Designing a minibinder for a cupin domain-containing protein

The target is a cupin domain-containing protein.

Target sequence: MAFYRLFTGPDGQSHMEEYKPPNEMPATGLVFRKHEPGNFIDWHTAPRKQFLVTLEGEVEIGLGDGTVYRLGPGDMMLAEDLDGQGHTTRAVGEIPRVSIAIPVE

Starting binder sequence: DVDDDDDDYDDDDNPKYEIRINIKKNTIKANNEDFLKHLKEFAKKLDKFLKKIEGEDDYFKAIRKLLIKVFKQVIKFLKQLQ

Structure prediction before any mutation:
Amino acid sequence: MAFYRLFTGPDGQSHMEEYKPPNEMPATGLVFRKHEPGNFIDWHTAPRKQFLVTLEGEVEIGLGDGTVYRLGPGDMMLAEDLDGQGHTTRAVGEIPRVSIAIPVE
Amino acid sequence: DVDDDDDDYDDDDNPKYEIRINIKKNTIKANNEDFLKHLKEFAKKLDKFLKKIEGEDDYFKAIRKLLIKVFKQVIKFLKQLQ
């Protein structure tokens, strides 16, 4: 299981780094989503700072430099690339992507 | 709040199903008519995930605590519908 942070660098591009999850998570809610295999969201920024958890299936996060990160069950990402070019998101593999999003401060 | 500030719907995002859970207001909303089926599916997959991270180190402590609270809310809600 890996923890990532997705953020906007000074070059206006999204970058990915290993992340240490917070000791507290004062969330008031969450969003459960299911995507069919092959679902693709073209270049976009995170709509808000949020924690994303993959429960089932796999997702690929694509960055401006062509780098791709593949997240599977148990992988987590703090998405905070709120501006710039953002990233792409693709549900991959043979089963639906099942995930939760947890808005945070 | 997730429910109160739901202006962030991404027009390019097309999930098969979406369920929004407000822990503070104890409400659950869905974007399609198969709501009960998908809430049951969510409960099953969340339970499986919680077991997967059982006994993990302090890294998962905060997320586990939150997800257990959500799981209990979902189960209680499902029981009230039966």
């Amino acid at each position: 299981m890996a923890f990532y942070r997705l953020f906007t660098g000074p070059d206006g591009q999204s970058h990915m780094e290993e992340y240490k999850p917070p000791n507290e998570m004062p969330a008031t809610g969450l969003v459960f989503r299911k995507h069919e295999p092959g679902n693709f969201i073209d270049w976009h920024t995170a709509p808000r700072k949020q924690f994303l958890v993959t429960l089932e299936g796999e997702v690929e996060i694509g960055l401006g430099d062509g780098t791709v990160y593949r997240l599977g069950p148990g992988d987590m990402m703090l998405a905070e690339d709120l501006d710039g070019q953002g990233h792409t998101t693709r549900a991959v593999g043979e089963i639906p992507r099942v995930s939760i999003a947890i808005p945070v401060e | 709040d997730v429910d109160d500030d739901d202006d962030d719907y991404d027009d390019d995002d097309n999930p098969k199903y979406e369920i929004r859970i407000n822990i503070k207001k104890n409400t659950i909303k869905a974007n399609n008519e198969d709501f009960l089926k998908h809430l049951k599916e969510f409960a099953k997959k969340l339970d499986k995930f919680l077991k997967k991270i059982e006994g993990e180190d302090d890294y998962f402590k905060a997320i586990r605590k939150l997800l257990i609270k959500v799981f209990k809310q979902v189960i209680k809600f499902l029981k009230q519908l039966q």

Every structure here is predicted and every binding outcome is inferred from those structures, with nothing measured.

The first variant carries V70Q in helix 2 of the binder, where the valine rests against target L30. Predicted engagement of the target wanes. The glutamine still meets L30 and also reaches target A27, so the likely cost is placing a polar amide against nonpolar side chains. The starting design remains the template, the best design so far, on which each new variant is built.

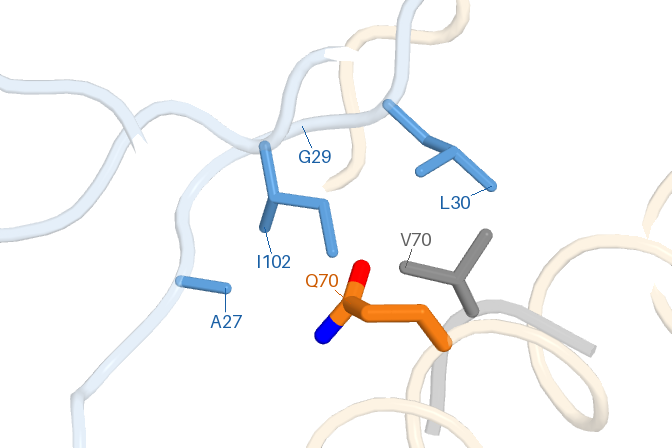
V70Q near target A27, L30 and I102, with the earlier binder superposed on the new pose, the old side chain in gray, the new one in orange and target residues in blue. Throughout, dashed lines are the polar contacts of just the one model drawn; some don't hold up in repeat predictions, and the text doesn't count them.

E41D+F49R alters helix 1. Binder E41 forms a salt bridge with target K34, and F49 lies on target V53, L55, G74 and M76. With these substitutions, modelled binding appears greatly diminished. The binder cannot be placed reliably, so there are no new contacts to read. Burying a charged arginine in a hydrophobic patch is a plausible cause, though the shorter acid at position 41 may contribute.

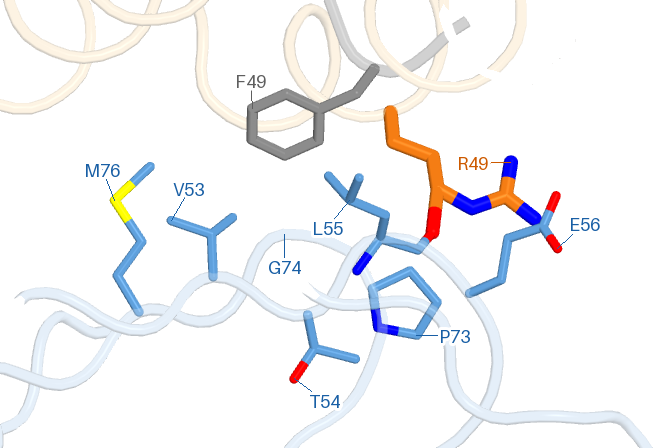
F49R beside target V53, L55, G74 and M76.

In E18R+K24M, the strand 1 glutamate being replaced touches target V31 and pairs with target R33, while the loop lysine only grazes target T28. Predicted affinity is sharply reduced. No dependable complex emerges. Arginine would turn an attraction to R33 into a repulsion, but its effect cannot be separated from that of K24M.

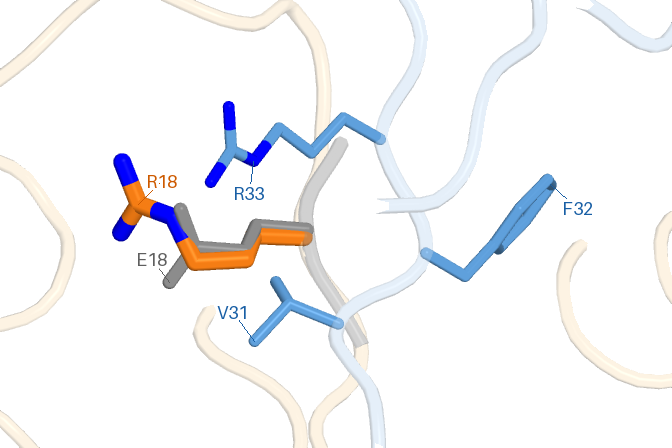
E18R opposite target V31, F32 and R33.

F49E changes only the binder phenylalanine that covers target V53, L55, G74 and M76. Its computed effect on engagement is a large loss relative to the template. The binding mode becomes uncertain, probably because a carboxylate must shed its water to enter this nonpolar patch and gets little in return. A change at position 49 is thus enough to disrupt the modelled interface.

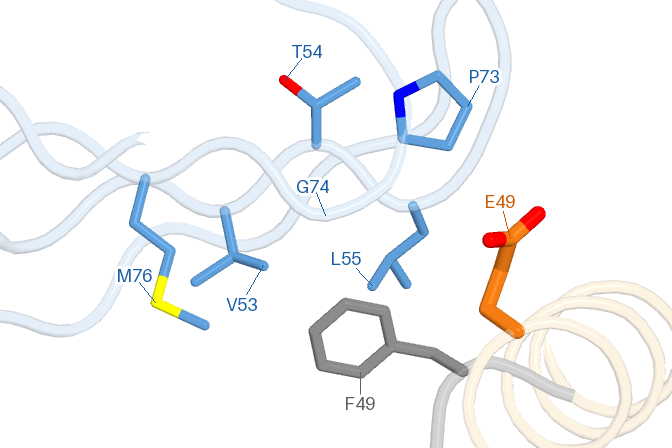
F49E, superposed on the earlier design's pose, near target V53, L55, G74 and M76.

I19W+I63L replaces two binder isoleucines. I19 in strand 1 meets target F32 through both backbone hydrogen bonding and packing, and I63 in helix 2 contacts target M25 and M76. The predicted call on binding is strongly unfavorable. The model settles on no trustworthy arrangement. Tryptophan may be too bulky beside the paired strands, although the altered branching at position 63 could also matter.

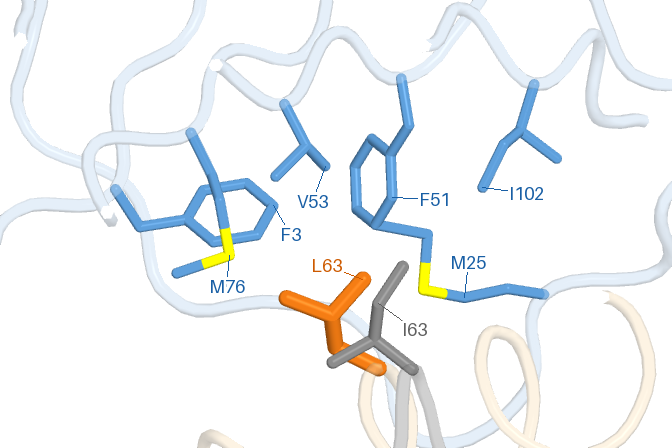
I63L among target F3, M25, F51 and M76.

K45N replaces a helix 1 lysine that forms a salt bridge with target E56 and lies against target V98. It likely makes a looser binder than the template, according to the prediction. Asparagine keeps the V98 contact but no longer reaches target E56. Elsewhere, binder Y17 gains target F32, the binder's own E56 gains target M1, and binder L66 loses target M25. The missing charge pair is the simplest explanation.

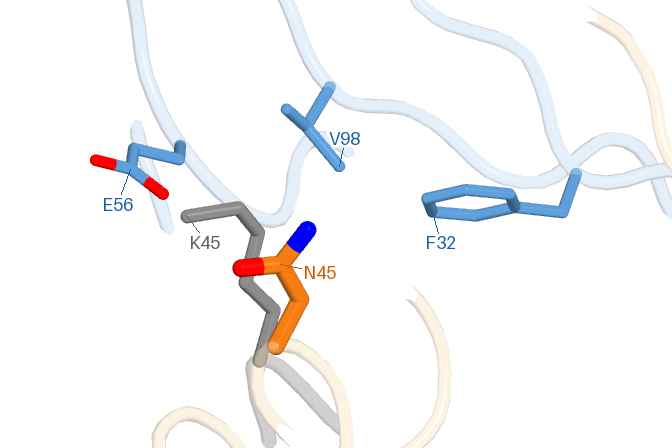
K45N near target F32, E56 and V98.

E41Y+F42T changes neighbors in helix 1, where E41 pairs with target K34 and F42 leans on target F32. Modelled engagement falls steeply. Without a reliable placement, the contacts cannot say why. The variant removes a charge, shifts aromatic bulk along the helix and adds a beta-branched residue that helices tend to disfavor, and any of these could contribute.

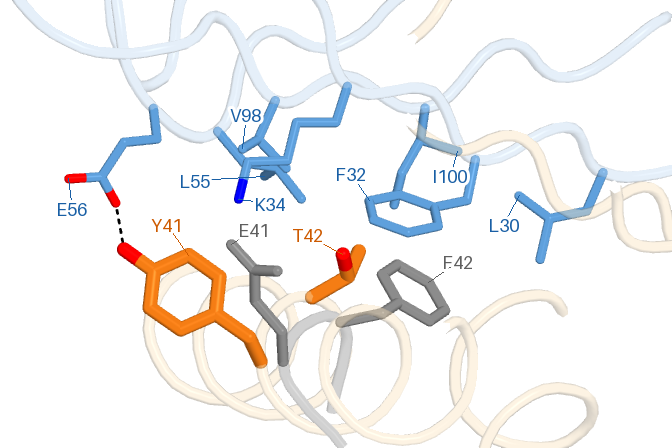
E41Y+F42T facing target F32, K34 and V98.

N22V+F60D replaces a strand 1 asparagine that skims target T28 and G29, and a loop phenylalanine that sits against target M1 and M76. In the presence of this pair, predicted binding appears much weaker. No credible bound structure results. Aspartate is a poor partner for methionines, which makes F60D the likelier cause, but N22V is not ruled out.

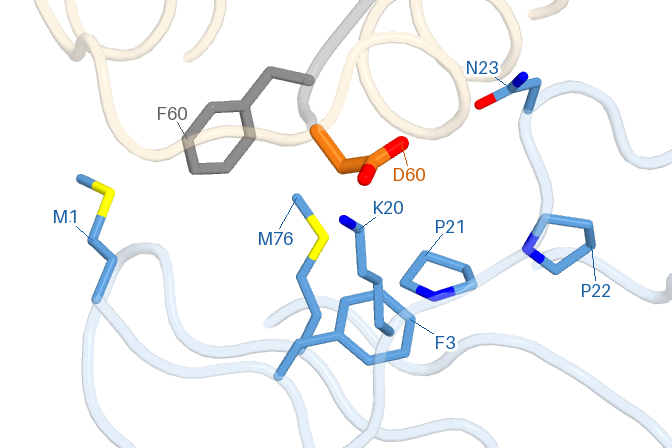
F60D near target M1, F3, P21 and M76.

A62E lengthens a helix 2 side chain that touches target N23 and E24. Computed affinity is about unchanged. The glutamate contacts target P22 and N23, and this loop site probably leaves its charge enough access to water. The substitution is not carried forward.

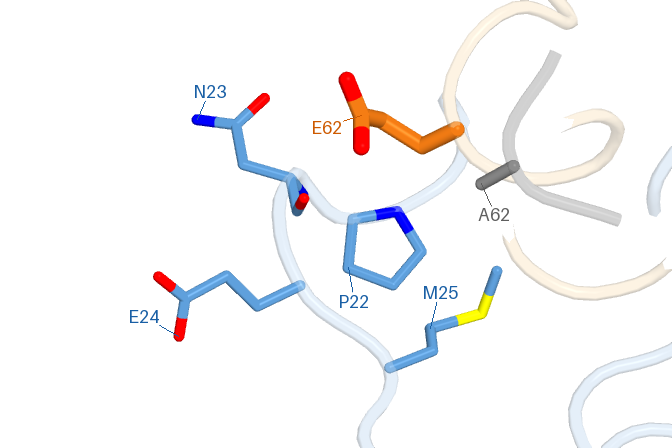
A62E alongside target P22, N23, E24 and M25.

I19Y returns to the strand 1 isoleucine paired with target F32. The predicted effect is reduced engagement relative to the template. Tyrosine preserves both the backbone hydrogen bonding and the packing there, while binder Y17 and F35 gain contact with target F32 and binder F42 with target L30. These contacts do not explain the loss. A large aromatic may simply fit less well than isoleucine, which would agree with the variant containing I19W.

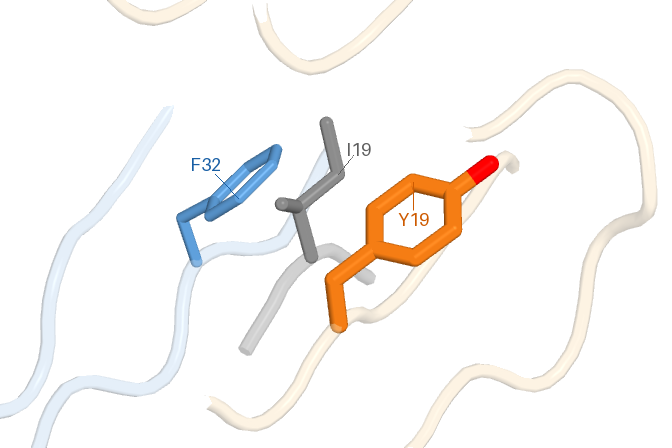
I19Y next to target F32.

K45F+L67Y replaces the binder lysine that meets target E56 and V98, along with a helix 2 leucine that has no consistent target contact. The computed verdict on binding is strongly unfavorable. The binder's position is left unresolved. Losing the salt bridge probably hurts, as with K45N, and the larger drop may reflect crowding by either new ring.

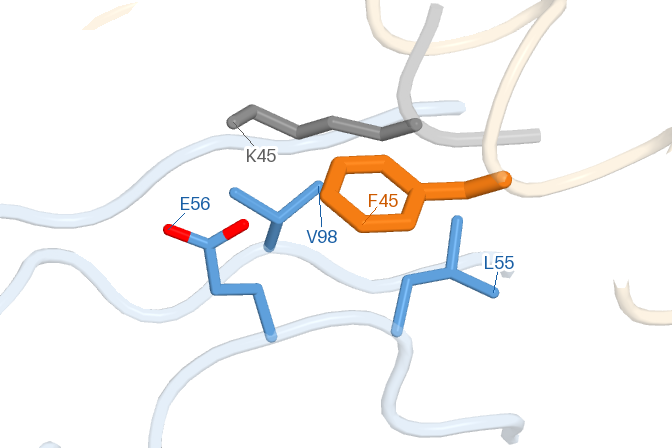
K45F beside target L55, E56 and V98.

F49M+L66Q alters both helices. Binder F49 covers target V53, L55, G74 and M76, and L66 nestles against target M25, A27 and I102. The pair is expected to make a looser binder. Methionine retains only L55 and G74, and glutamine merely brushes target E24 and M25. Binder Y59 and I63 also lose target P21 and M25, respectively, although binder F42 gains target L30. Thinner hydrophobic coverage is the likely reason, with each substitution's share unknown.

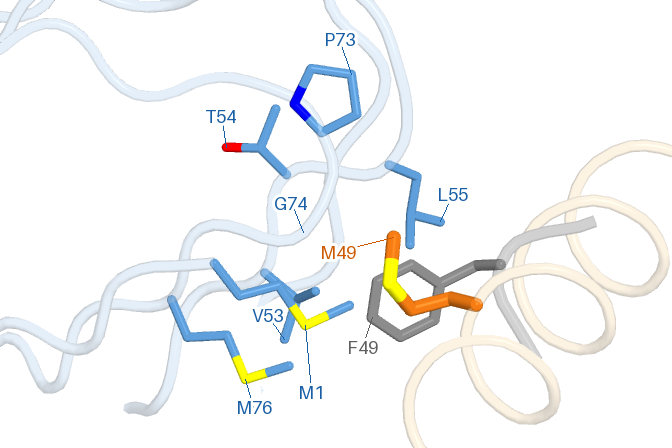
F49M near target V53, L55, G74 and M76.

D7K+I63V changes an aspartate in the binder's acidic N-terminal loop, which has no lasting target contact, and the helix 2 isoleucine on target M25 and M76. Predicted engagement intensifies. K7 only glances off target P47 and R48, while V63 keeps both methionines and adds target F3 and P21. Binder I23, F42 and L66 gain target L30, K34 and F51, respectively. The smaller valine may let helix 2 settle closer, and the lysine may ease repulsion within the loop, but neither is tested alone. This variant becomes the template.

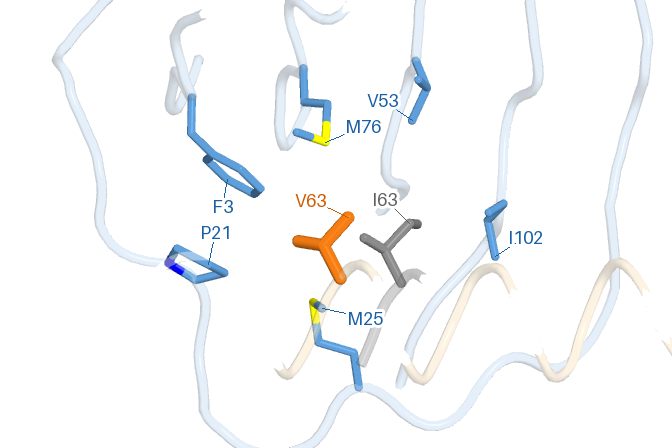
I63V among target F3, P21, M25 and M76.

D5A+D10P removes further aspartates from that loop. Binder D5 lightly touches target R48, and D10 has no regular partner on the target. With this pair, modelled binding appears enhanced. A5 makes no persistent contact, but P10 lies against target I41 and H44. Binder V2 now meets target G29 and V31, and binder Y9 hydrogen bonds to target Q50, while binder D13 loses a salt bridge to target R33. Proline may stiffen the loop in a useful shape, and the lower charge may also help. Both substitutions join the template.

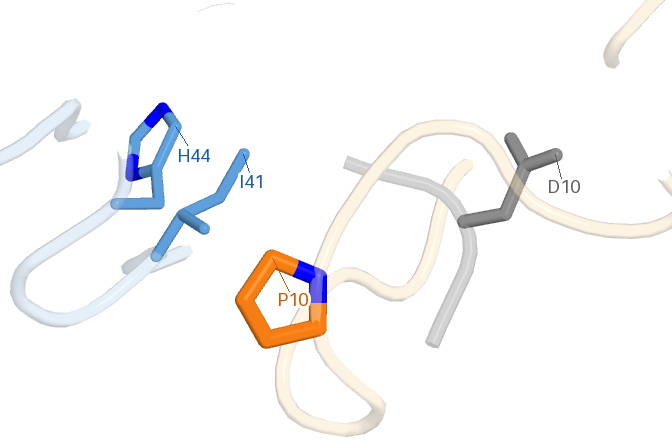
D10P beside target I41 and H44, with the earlier binder superposed on the new pose.

K45Y+L66Y replaces the binder lysine on target E56 and V98, and the leucine now surrounded by target M25, A27, F51 and I102. Expected affinity is reduced. Y45 keeps its neighbors but cannot form the salt bridge. Y66 hydrogen bonds to the backbone of target G29 and loses F51. Strand 1 gains some contact with target F32 and K34, but binder Y9, D13 and I23 lose target I41, N39 and L30, respectively. The result fits a preference for positive charge at position 45, though bulk at 66 may also cost something.

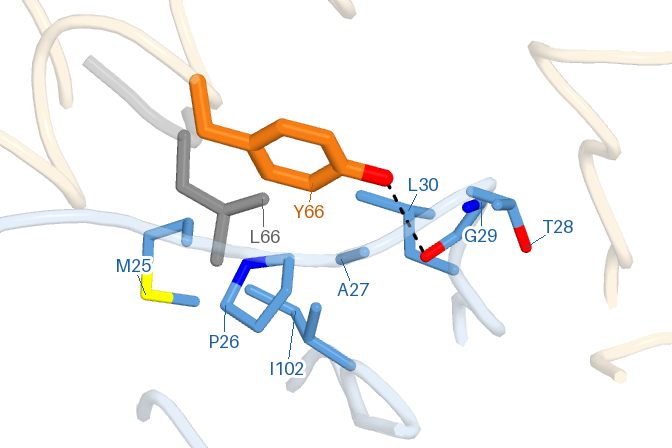
L66Y near target M25, A27, G29 and I102.

F42N replaces a helix 1 phenylalanine that, in the current template, touches target F32, R33, K34 and V98. The computed effect on engagement is an improvement. Asparagine keeps only F32. Binder K16, K45 and F49 gain target K34, L55 and M1, respectively. The salt bridges from binder K16 to target E36 and from binder E41 to target K34 disappear, as does the hydrogen bond from binder D13 to target N39. The contacts offer no clear explanation, although a smaller residue might let the helix seat better. The result suggests that losing the ring is not by itself the trouble with E41Y+F42T, albeit on a different template. F42N is carried forward.

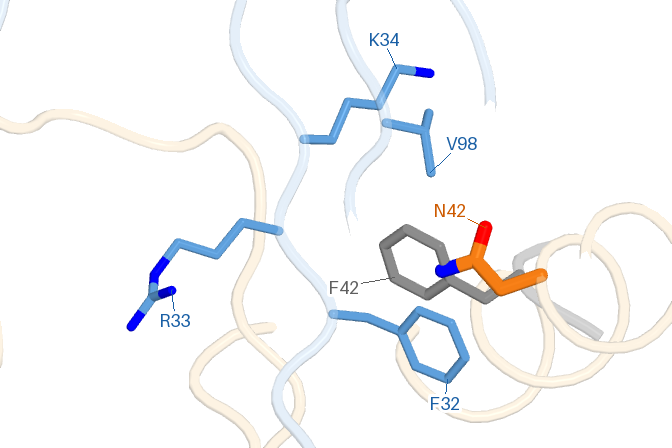
F42N facing target F32, R33, K34 and V98.

In R20K+I53L, the original strand 1 arginine rests on target V31, near the like charges of target R33 and R48, and the helix 1 isoleucine touches target M1. The predicted call on binding is unfavorable. The new residues keep V31 and M1, but the N-terminal loop's contacts shift. Binder D8 loses its salt bridge to target R33, and binder D12 loses both its hydrogen bond and its like-charge proximity to target D42, while binder D4 gains a backbone hydrogen bond to target R48. The cost may therefore be indirect, and it cannot be assigned to either substitution.

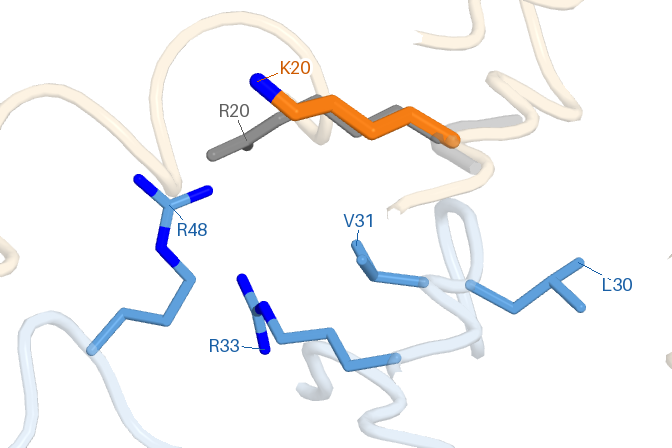
R20K near target V31, R33 and R48.

Y59K+K69R changes a loop tyrosine that lies on target K20 and P21 and hydrogen bonds to the backbone of target Y19, and a helix 2 lysine bonded to the backbone of target A27. The binder is predicted to be neither appreciably tighter nor looser. R69 preserves the bond, K59 has only a faint contact with P21, and binder Y17 gains target F32. The tyrosine's contacts seem dispensable, unless the other changes offset their loss. The template is retained.

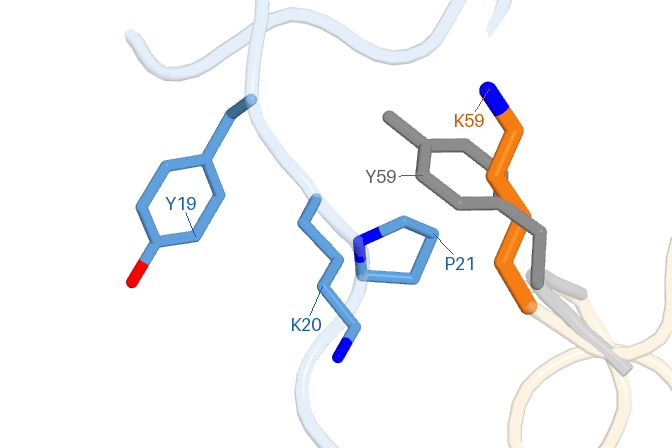
Y59K beside target Y19, K20 and P21.

The best design overall carries D5A+D7K+D10P+F42N+V63 in place of I63, that is, the starting binder with D7K+I63V, D5A+D10P and F42N added in turn. It is predicted to bind far better than the start, with a confidently modelled interface.

Final binder sequence: DVDDADKDYPDDDNPKYEIRINIKKNTIKANNEDFLKHLKENAKKLDKFLKKIEGEDDYFKAVRKLLIKVFKQVIKFLKQLQ

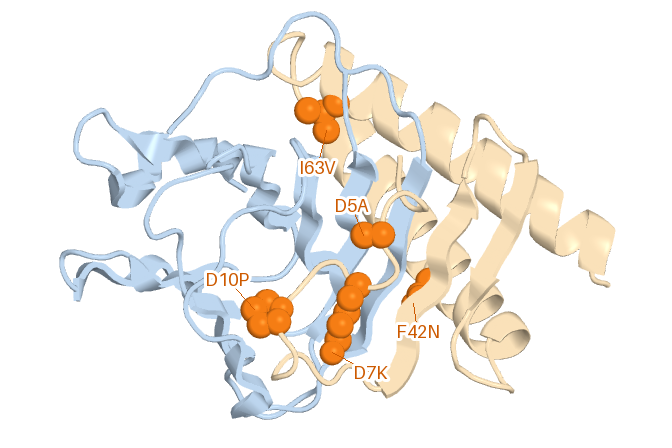
The whole final complex, with the target in pale blue, the binder in pale orange and side chains that differ from the start as orange spheres.

Against this target, the predictions favor a binder whose residues 16 to 23 pair backbone to backbone with target residues T28 to K34. Isoleucine is preferred to a large aromatic at binder position 19, and an acid at 18 complements target R33, though that position is changed only in a pair.

They also favor nonpolar side chains over the target's hydrophobic face. The clearest cases are binder F49 on target V53, G74 and M76, and binder V70 on target L30, where glutamate and glutamine, respectively, weaken predicted binding. Paired substitutions point the same way for binder F60 and L66. Lysine is favored at binder position 45 opposite target E56, whereas the salt bridge to target K34 appears expendable.

Extra bulk brings no predicted benefit in these variants. Asparagine outperforms phenylalanine at binder position 42, and valine at 63 is favored together with K7. A less acidic N-terminal loop, with P10 against target I41 and H44, is favored as well, while positions 59 and 62 seem to tolerate charge. The predictions argue mainly against putting charged or polar groups on the hydrophobic face, giving up the charge pair with target E56, and adding large rings where a slimmer side chain already fits.